A binder for this site on the ArsR family transcriptional regulator from Marinicauda algicola has to cover a largely nonpolar surface spread over several helices, while accommodating the charged side chains scattered around it. Burying the nonpolar groups is generally favorable, but taking water away from a charge is costly unless a polar partner replaces it. Every structure and outcome described here is computed, and none comes from measurement.

Target sequence: MEKMNAIDALSALAHEARLDIFRLLVRAGEDGLPAGEISARLDMRQNTASTNLAILHRAGLVSQRREGRSVIYAADFAGMHGLVGFLMKDCCAETPARVDALLETLAPGKGDSPCLDCTSP

Starting binder, a 94-residue helical miniprotein: NNHSLDEDRKAAHDRAFDEFVEAVEDFLEAIENAEGLSEEEEAKIDEATDNLLEKWRELVEFWPDKELREKAPVGGEVIEGLAIAELVARLRNR

A model of the two together, with the target as the first chain:
Amino acid sequence: MEKMNAIDALSALAHEARLDIFRLLVRAGEDGLPAGEISARLDMRQNTASTNLAILHRAGLVSQRREGRSVIYAADFAGMHGLVGFLMKDCCAETPARVDALLETLAPGKGDSPCLDCTSP
Amino acid sequence: NNHSLDEDRKAAHDRAFDEFVEAVEDFLEAIENAEGLSEEEEAKIDEATDNLLEKWRELVEFWPDKELREKAPVGGEVIEGLAIAELVARLRNR
Repeated sequence: MEKMNAIDALSALAHEARLDIFRLLVRAGEDGLPAGEISARLDMRQNTASTNLAILHRAGLVSQRREGRSVIYAADFAGMHGLVGFLMKDCCAETPARVDALLETLAPGKGDSPCLDCTSP
Repeated sequence: NNHSLDEDRKAAHDRAFDEFVEAVEDFLEAIENAEGLSEEEEAKIDEATDNLLEKWRELVEFWPDKELREKAPVGGEVIEGLAIAELVARLRNR
């Protein structure tokens, strides 16, 4: 991940409505939610929810998939992991082993090496 | 004693990192132990969240890049979210 991509993602979250959407989708898990449910739960106009979802999707923080005639939005784990990995490695290059251990704690089996204290992925 | 200033800043950075790691671990324990969302469980999760975000803000002050430092505080929300998403996925796959 490049620095400009990280800045764009952080900037996308530095907005009250988009942060509310992000928090909601994280807690919804892999099931995700359709835009209408997001707007209803956050008491947000549907066109505002759709615009903010598009911004979050472009930033790599939200994914979308089709289920029948519905589009379902979910927090994008790969995008989140990439951003955290960039931030921690850029911040803390002098402690690379500790950074790798933290990333393994946050996302076991998603790092460059096998998980040392968990079962096979 | 000018040679100790660099050592003092490195030690402070290491402590901030260690405290952040501890805050992440404490947050994961709080959400894993919650079976329902009673007021007490929500308060413990809120306290762990506040501490995680505080330790993140303290850690980012050591970053050399000014633009990242200014933008990075909201990145604590992504770290919190990553921890929640991974734990939720593991619990659903049990």

In the starting model, binder helix 3 makes most of the contacts, while helices 1 and 2 meet the target between L87 and L102. Each candidate carries one or more swaps in the binder and is compared with the current lead, initially the starting design.

E67M/E77D/R92F scores far below the starting design. All three positions lie in helix 3, where binder E67, E77 and R92 form salt bridges with target K3, R23 and D31, respectively. The swaps remove two charges and shorten the reach of the third, which may undermine these pairings. The candidate cannot be placed reliably on the target, so its new contacts are unknown.

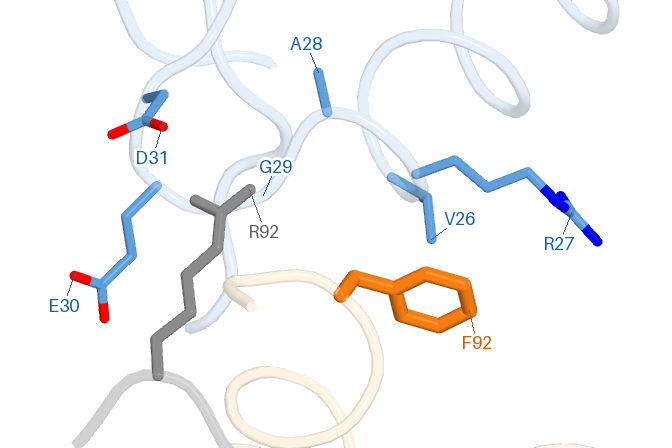
R92F overlaid on the earlier design's pose near target R27, E30 and D31, with the old side chain gray, the new one orange and target residues blue. The close-ups each come from a single predicted structure, whose polar contacts are dashed; a bond that most other predictions lack is treated as absent in the text.

L59P/V78F is strongly disfavored by the calculation. Binder L59 in helix 2 originally rests against target C91 and C92, and V78 in helix 3 against target M80, L83 and V84. Again no dependable pose emerges. Proline may disrupt the helix and phenylalanine may overfill the space that valine occupies, but these effects cannot be separated.

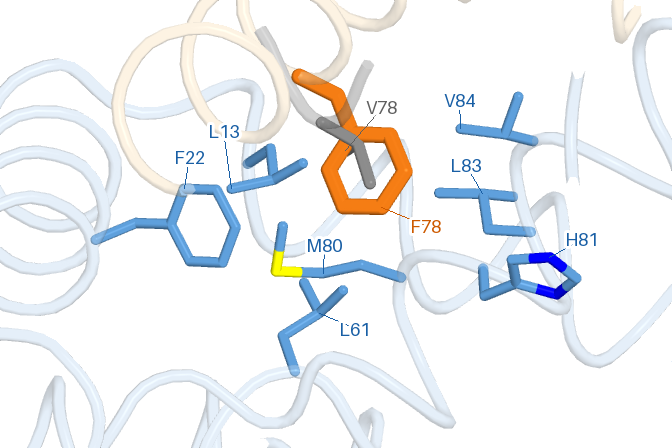
V78F among target L13, F22, M80, L83 and V84.

E47R/K71H outperforms the starting design in silico and becomes the current lead. Binder position 47, in helix 2, has no persistent target contact before or after. In helix 3, histidine lies against target I7 and L10 as lysine does, and binder E67 gains packing against target K3. A compact, mostly neutral ring may suit that nonpolar patch better than a flexible cation, although neither swap is tested alone.

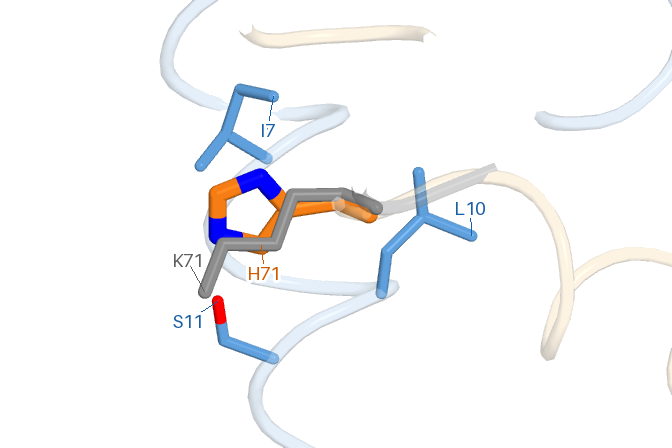
K71H beside target I7, L10 and S11.

H71R/E77A comes out behind in the prediction. Arginine still reaches target I7 and L10 but returns a full charge to their vicinity. Alanine gives up the salt bridge to target R23 and the contact with L19, meeting target F22 instead. New contacts from binder V74 to target L19 and from binder V78 to target F22 apparently do not compensate.

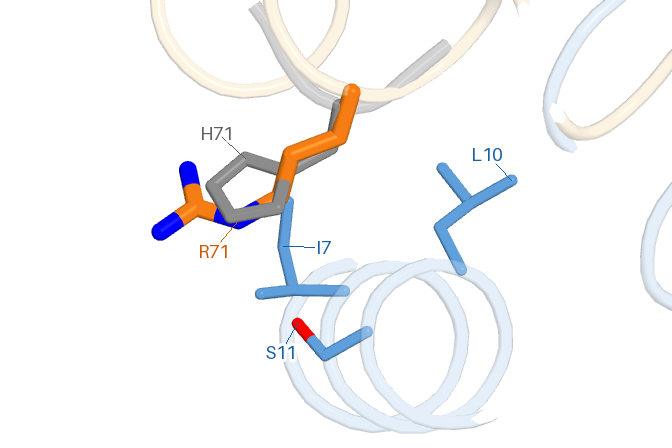
H71R with target I7, L10 and S11.

The calculation favors L28R/L68I/A83L, and all three swaps are carried forward. In helix 1, leucine only grazes target T105, whereas arginine hydrogen bonds to its side chain and backbone. In helix 3, isoleucine at 68 keeps contact with target K3 and F86 but loses I7 and D90, and leucine at 83 settles against target L106, which alanine scarcely reaches. Binder V74 and V88 also pick up target A14 and R27, respectively. Fuller coverage around target T105 and L106 is one plausible source of the gain.

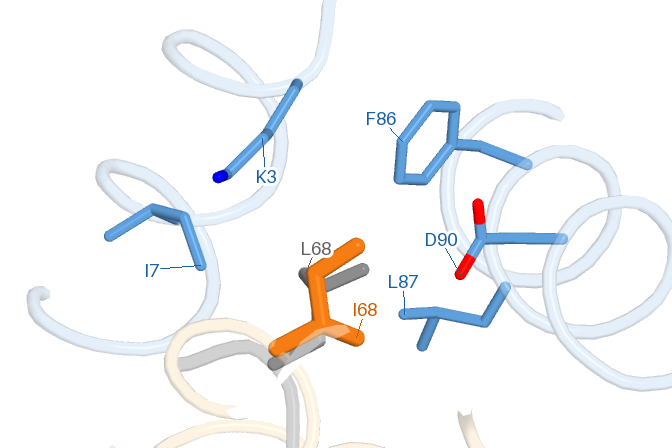
L68I surrounded by target K3, I7, F86, L87 and D90.

E42Y/I68T underperforms the new lead in silico. Tyrosine in helix 2 forfeits the salt bridge between binder E42 and target R27 and finds no lasting replacement. Threonine at 68, smaller and more polar than isoleucine, retains only marginal contact with target K3 and F86. Either loss could account for the decline, which occurs despite a new hydrogen bond from binder H71 to target S11.

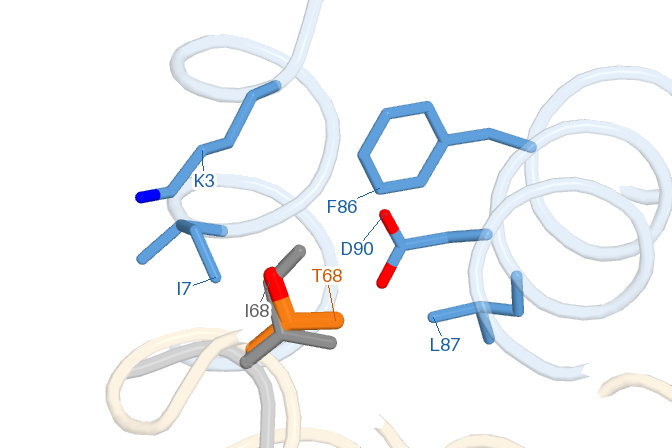
I68T near target K3, I7, F86, L87 and D90.

H71K/L83A, which restores two starting residues, scores far below the current lead. Lysine keeps target L10 but loses I7, and alanine leaves target L106. Binder R28 also loses its hydrogen bonds to target T105, and binder E67 its packing against target K3. Helix 1 gains contacts with target C91 and L102, but binder D14 now sits near the like-charged target E94. The pattern suggests that H71, L83 or both help to seat the wider interface.

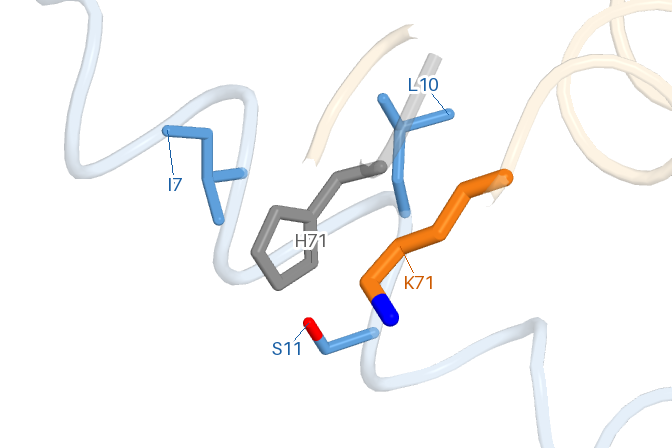
H71K next to target I7, L10 and S11.

W63F/H71Y/E77A comes out level in the prediction and is not retained. In the loop before helix 3, phenylalanine preserves tryptophan's contacts with target L87 and C91, but not its contact with D90 or its hydrogen bond to the L87 backbone. Tyrosine covers target I7 and L10 and adds S11, while alanine again removes the bridge to target R23. That bridge thus appears dispensable here, unless the other swaps offset its loss.

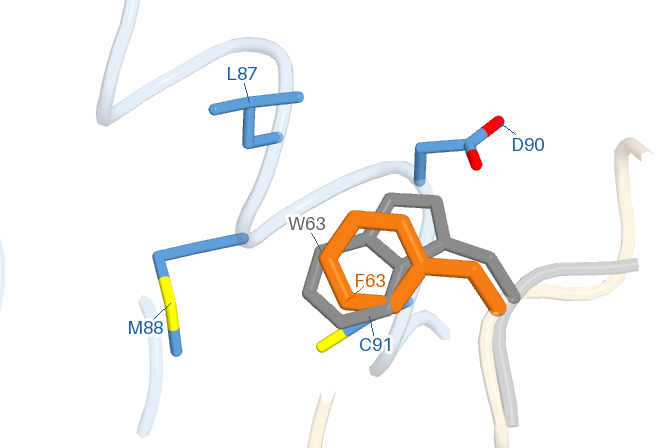
W63F against target L87, M88, D90 and C91.

F17E leaves the predicted standing about unchanged, and the current lead stays. Phenylalanine in helix 1 nestles among target M88, C92, R98 and V99. Glutamate keeps only C92 and R98 but forms a salt bridge with the latter, so an ion pair may be repaying the lost nonpolar contact.

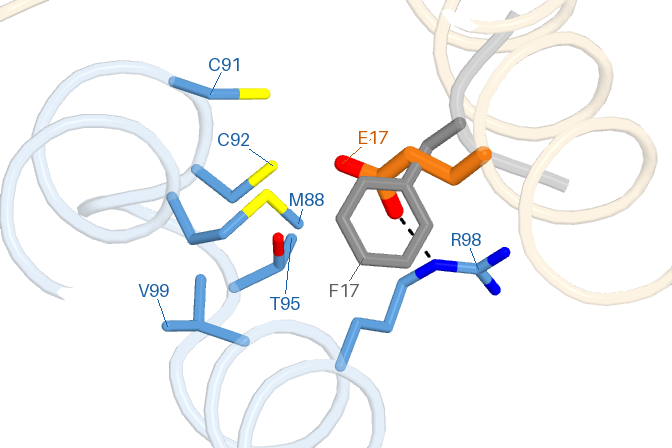
F17E among target M88, C92, R98 and V99.

R28I scores on a par with the current lead and is set aside. Isoleucine cannot supply arginine's hydrogen bonds and only brushes target T105. Meanwhile, binder I79 gains contact with target L106 and binder I84 with target R27. Either these additions compensate or the hydrogen bonds are worth little overall.

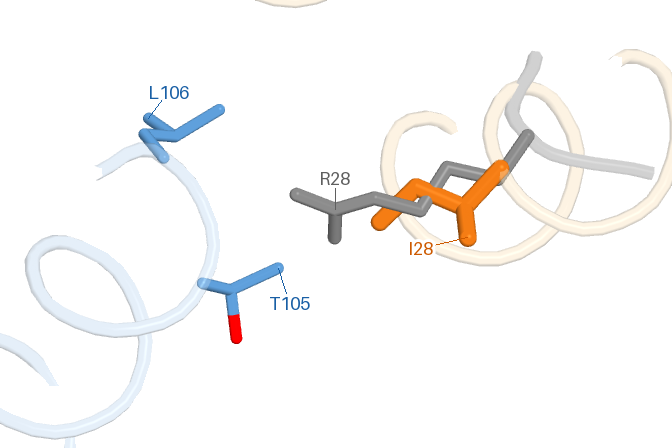
R28I beside target T105 and L106.

The calculation neither favors nor disfavors E77N, so glutamate remains. Asparagine maintains contact with target L19 without the salt bridge to target R23, and binder F20 loses target M88. As a single swap, this gives more direct evidence that the charge at 77 is optional, perhaps because water competes well for the ion pair.

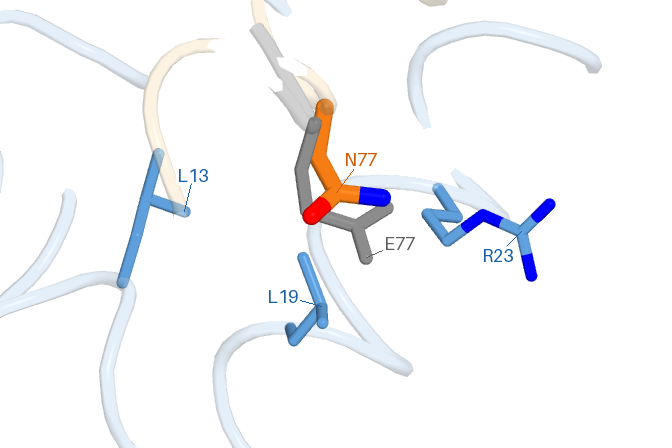
E77N with target L13, L19 and R23.

E77L/E86V is predicted to destabilize the complex substantially. Leucine retains target L19 and loses the bridge to target R23. Further along helix 3, valine engages target L106 and P108, where glutamate only skims T105 and L106, and binder R28 loses its hydrogen bond to the target T105 side chain. Since asparagine tolerates losing the same bridge, the contacts do not readily explain so large a drop.

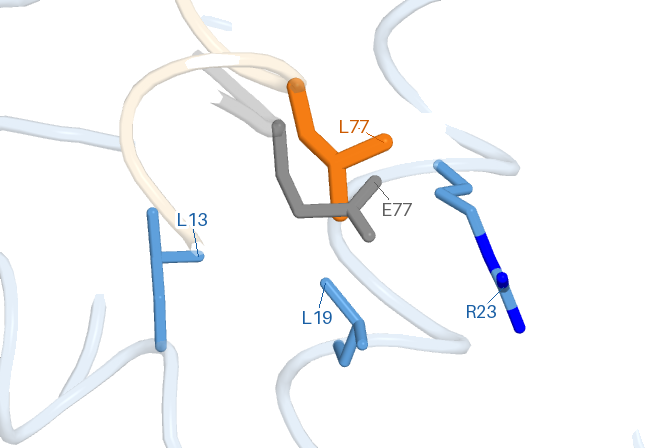
E77L near target L13, L19 and R23.

R28L, a return to the starting residue, roughly ties with the current lead in silico and is not adopted. The hydrogen bonds to target T105 give way to glancing contact with T105 and P114, while binder I84 gains target R27. This suggests that the earlier gain from L28R/L68I/A83L owes more to one or both helix 3 swaps than to arginine.

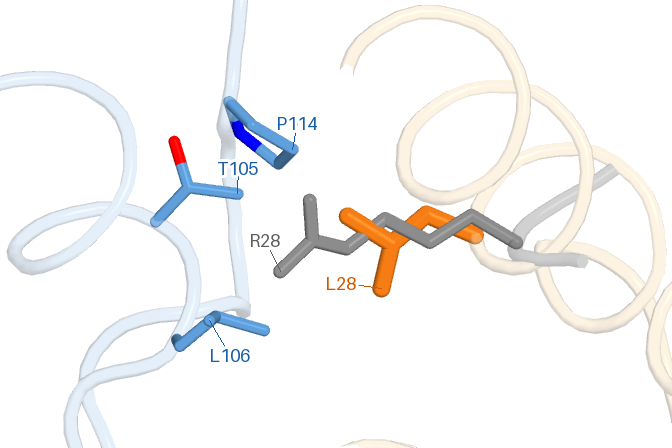
R28L alongside target T105, L106 and P114.

R28K also scores about the same, leaving arginine in place. Lysine stays against target T105 and hydrogen bonds to its backbone, though no longer to its side chain. With cationic and aliphatic residues faring alike, binder position 28 appears permissive.

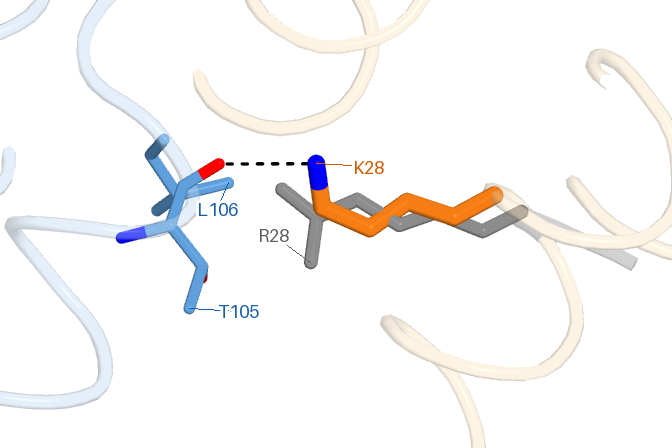
R28K next to target T105 and L106.

D18E/E42D/I84Q is disfavored by the calculation. In helix 1, the longer acid preserves the salt bridge to target R98, but the shorter acid at 42 loses the bridge to target R27. In helix 3, glutamine makes only faint contact with target V26 and R27, whereas isoleucine sits against V26. Binder V74 also loses target A14. Weaker engagement around target V26 and R27 is a reasonable explanation, with no single swap established as the cause.

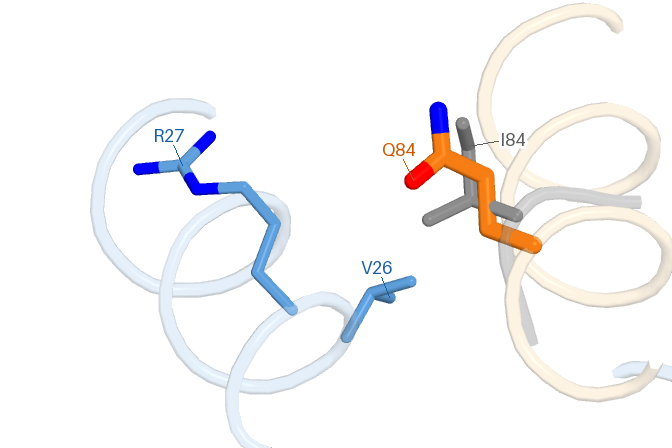
I84Q facing target V26 and R27.

I79Y makes no appreciable difference to the prediction and is not kept. Isoleucine in helix 3 touches target V84, and tyrosine extends that contact to target L102 and L106. However, binder F17 and F20 both lose target M88, so the larger ring may simply trade packing in one place for packing in another.

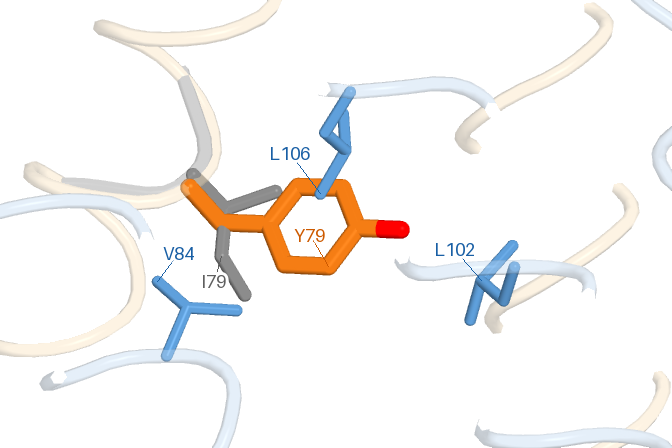
I79Y among target V84, L102 and L106.

W63S comes out ahead in the prediction and becomes the current lead. Tryptophan lies against target L87, D90 and C91 and hydrogen bonds to the L87 backbone. Serine keeps C91 and instead hydrogen bonds to target D90. Binder P64 now meets target D90, binder L59 meets target C92, and binder H13 hydrogen bonds to the target C91 backbone, although contacts with target A14 and from binder V88 to target R27 lapse. This swap stands alone, so the gain belongs to it. A small polar side chain plausibly satisfies the aspartate while letting neighboring residues approach.

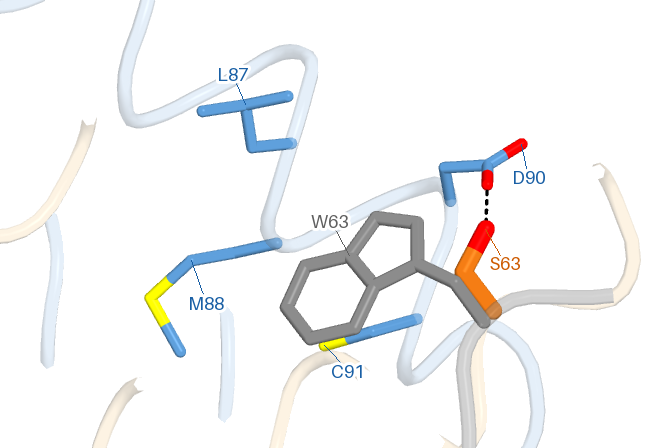
W63S beside target L87, M88, D90 and C91.

L59V/A72Y/E86Q underperforms this lead by a wide margin in silico. Valine keeps target C91 but loses C92. In helix 3, tyrosine replaces an alanine that hardly reaches the target, contacting L87 and D90 and hydrogen bonding to the L87 backbone and to D90. Glutamine at 86 turns a slight contact with target T105 into hydrogen bonds to the T105 and A107 backbones. Against these gains, binder H13 loses its bond to target C91 and binder D65 its packing against target K3. The added bonds may come at the expense of the fit around the target cysteines.

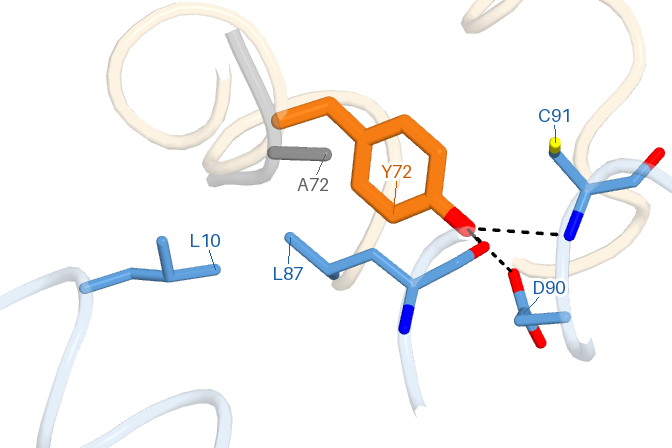
A72Y with target L10, L87, D90 and C91.

R92K scores level with the current lead, which is retained. Near the end of helix 3, lysine reproduces arginine's salt bridge to target D31, suggesting that either cation serves.

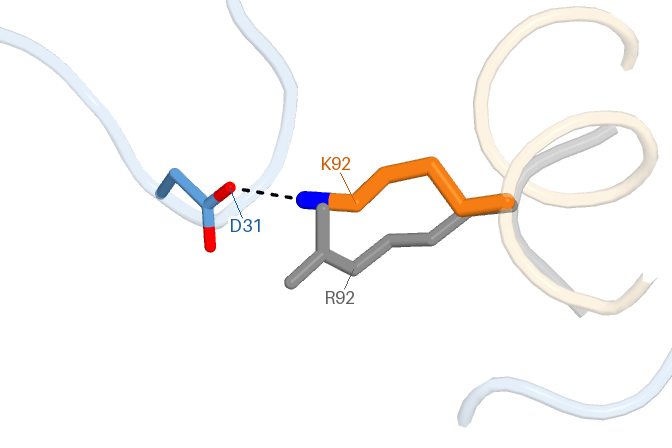
R92K opposite target D31.

The best design overall is the W63S candidate, which carries L28R/E47R/W63S/L68I/K71H/A83L relative to the start. It scores far above the starting design, and its interface is predicted with confidence.

Final sequence: NNHSLDEDRKAAHDRAFDEFVEAVEDFREAIENAEGLSEEEEAKIDRATDNLLEKWRELVEFSPDKEIREHAPVGGEVIEGLLIAELVARLRNR

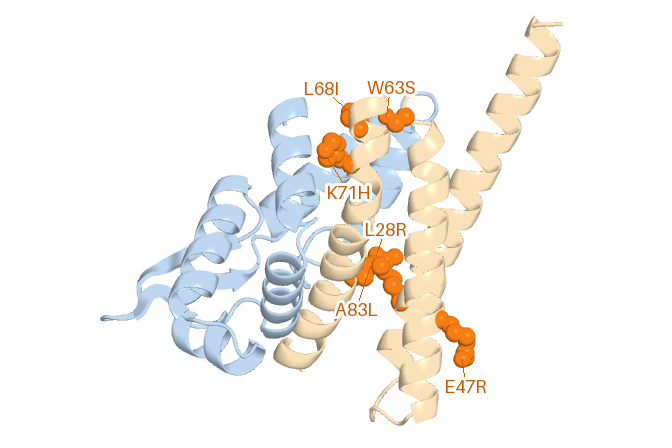
The whole final complex, with the target pale blue, the binder pale orange and side chains that differ from the start shown as orange spheres.

The predictions favor a binder that lays moderately sized nonpolar side chains along helix 3. Binder V78, I79 and L82 cover the target surface around M80 and V84, binder V74 covers target L10 and L13, and binder A85 meets target F77. The favored designs also have isoleucine at 68 against target F86, histidine at 71 against target I7 and L10, leucine at 83 against target L106 and isoleucine at 84 against target V26, though the evidence for these comes from combined swaps. From the other helices, binder F17, F20, W56 and L59 cover the target from L87 to L102. The clearest individual preference is for serine over tryptophan at binder position 63, beside target D90.

Complementary charges border this core, pairing binder D18 with target R98, D65 and E67 with target K3, E77 with target R23, and R92 with target D31. The calculation tolerates asparagine at binder position 77, lysine at 92, glutamate at 17, tyrosine at 79 and varied residues at 28. It disfavors combinations that disturb several salt bridges at once, put proline or valine at 59, add aromatic bulk at 72 or 78, place a full positive charge at 71, shrink 83, make 68 or 84 polar while replacing E42, or make both 77 and 86 nonpolar. Added contacts alone do not ensure a predicted gain, and appear to help most when the surrounding fit is preserved.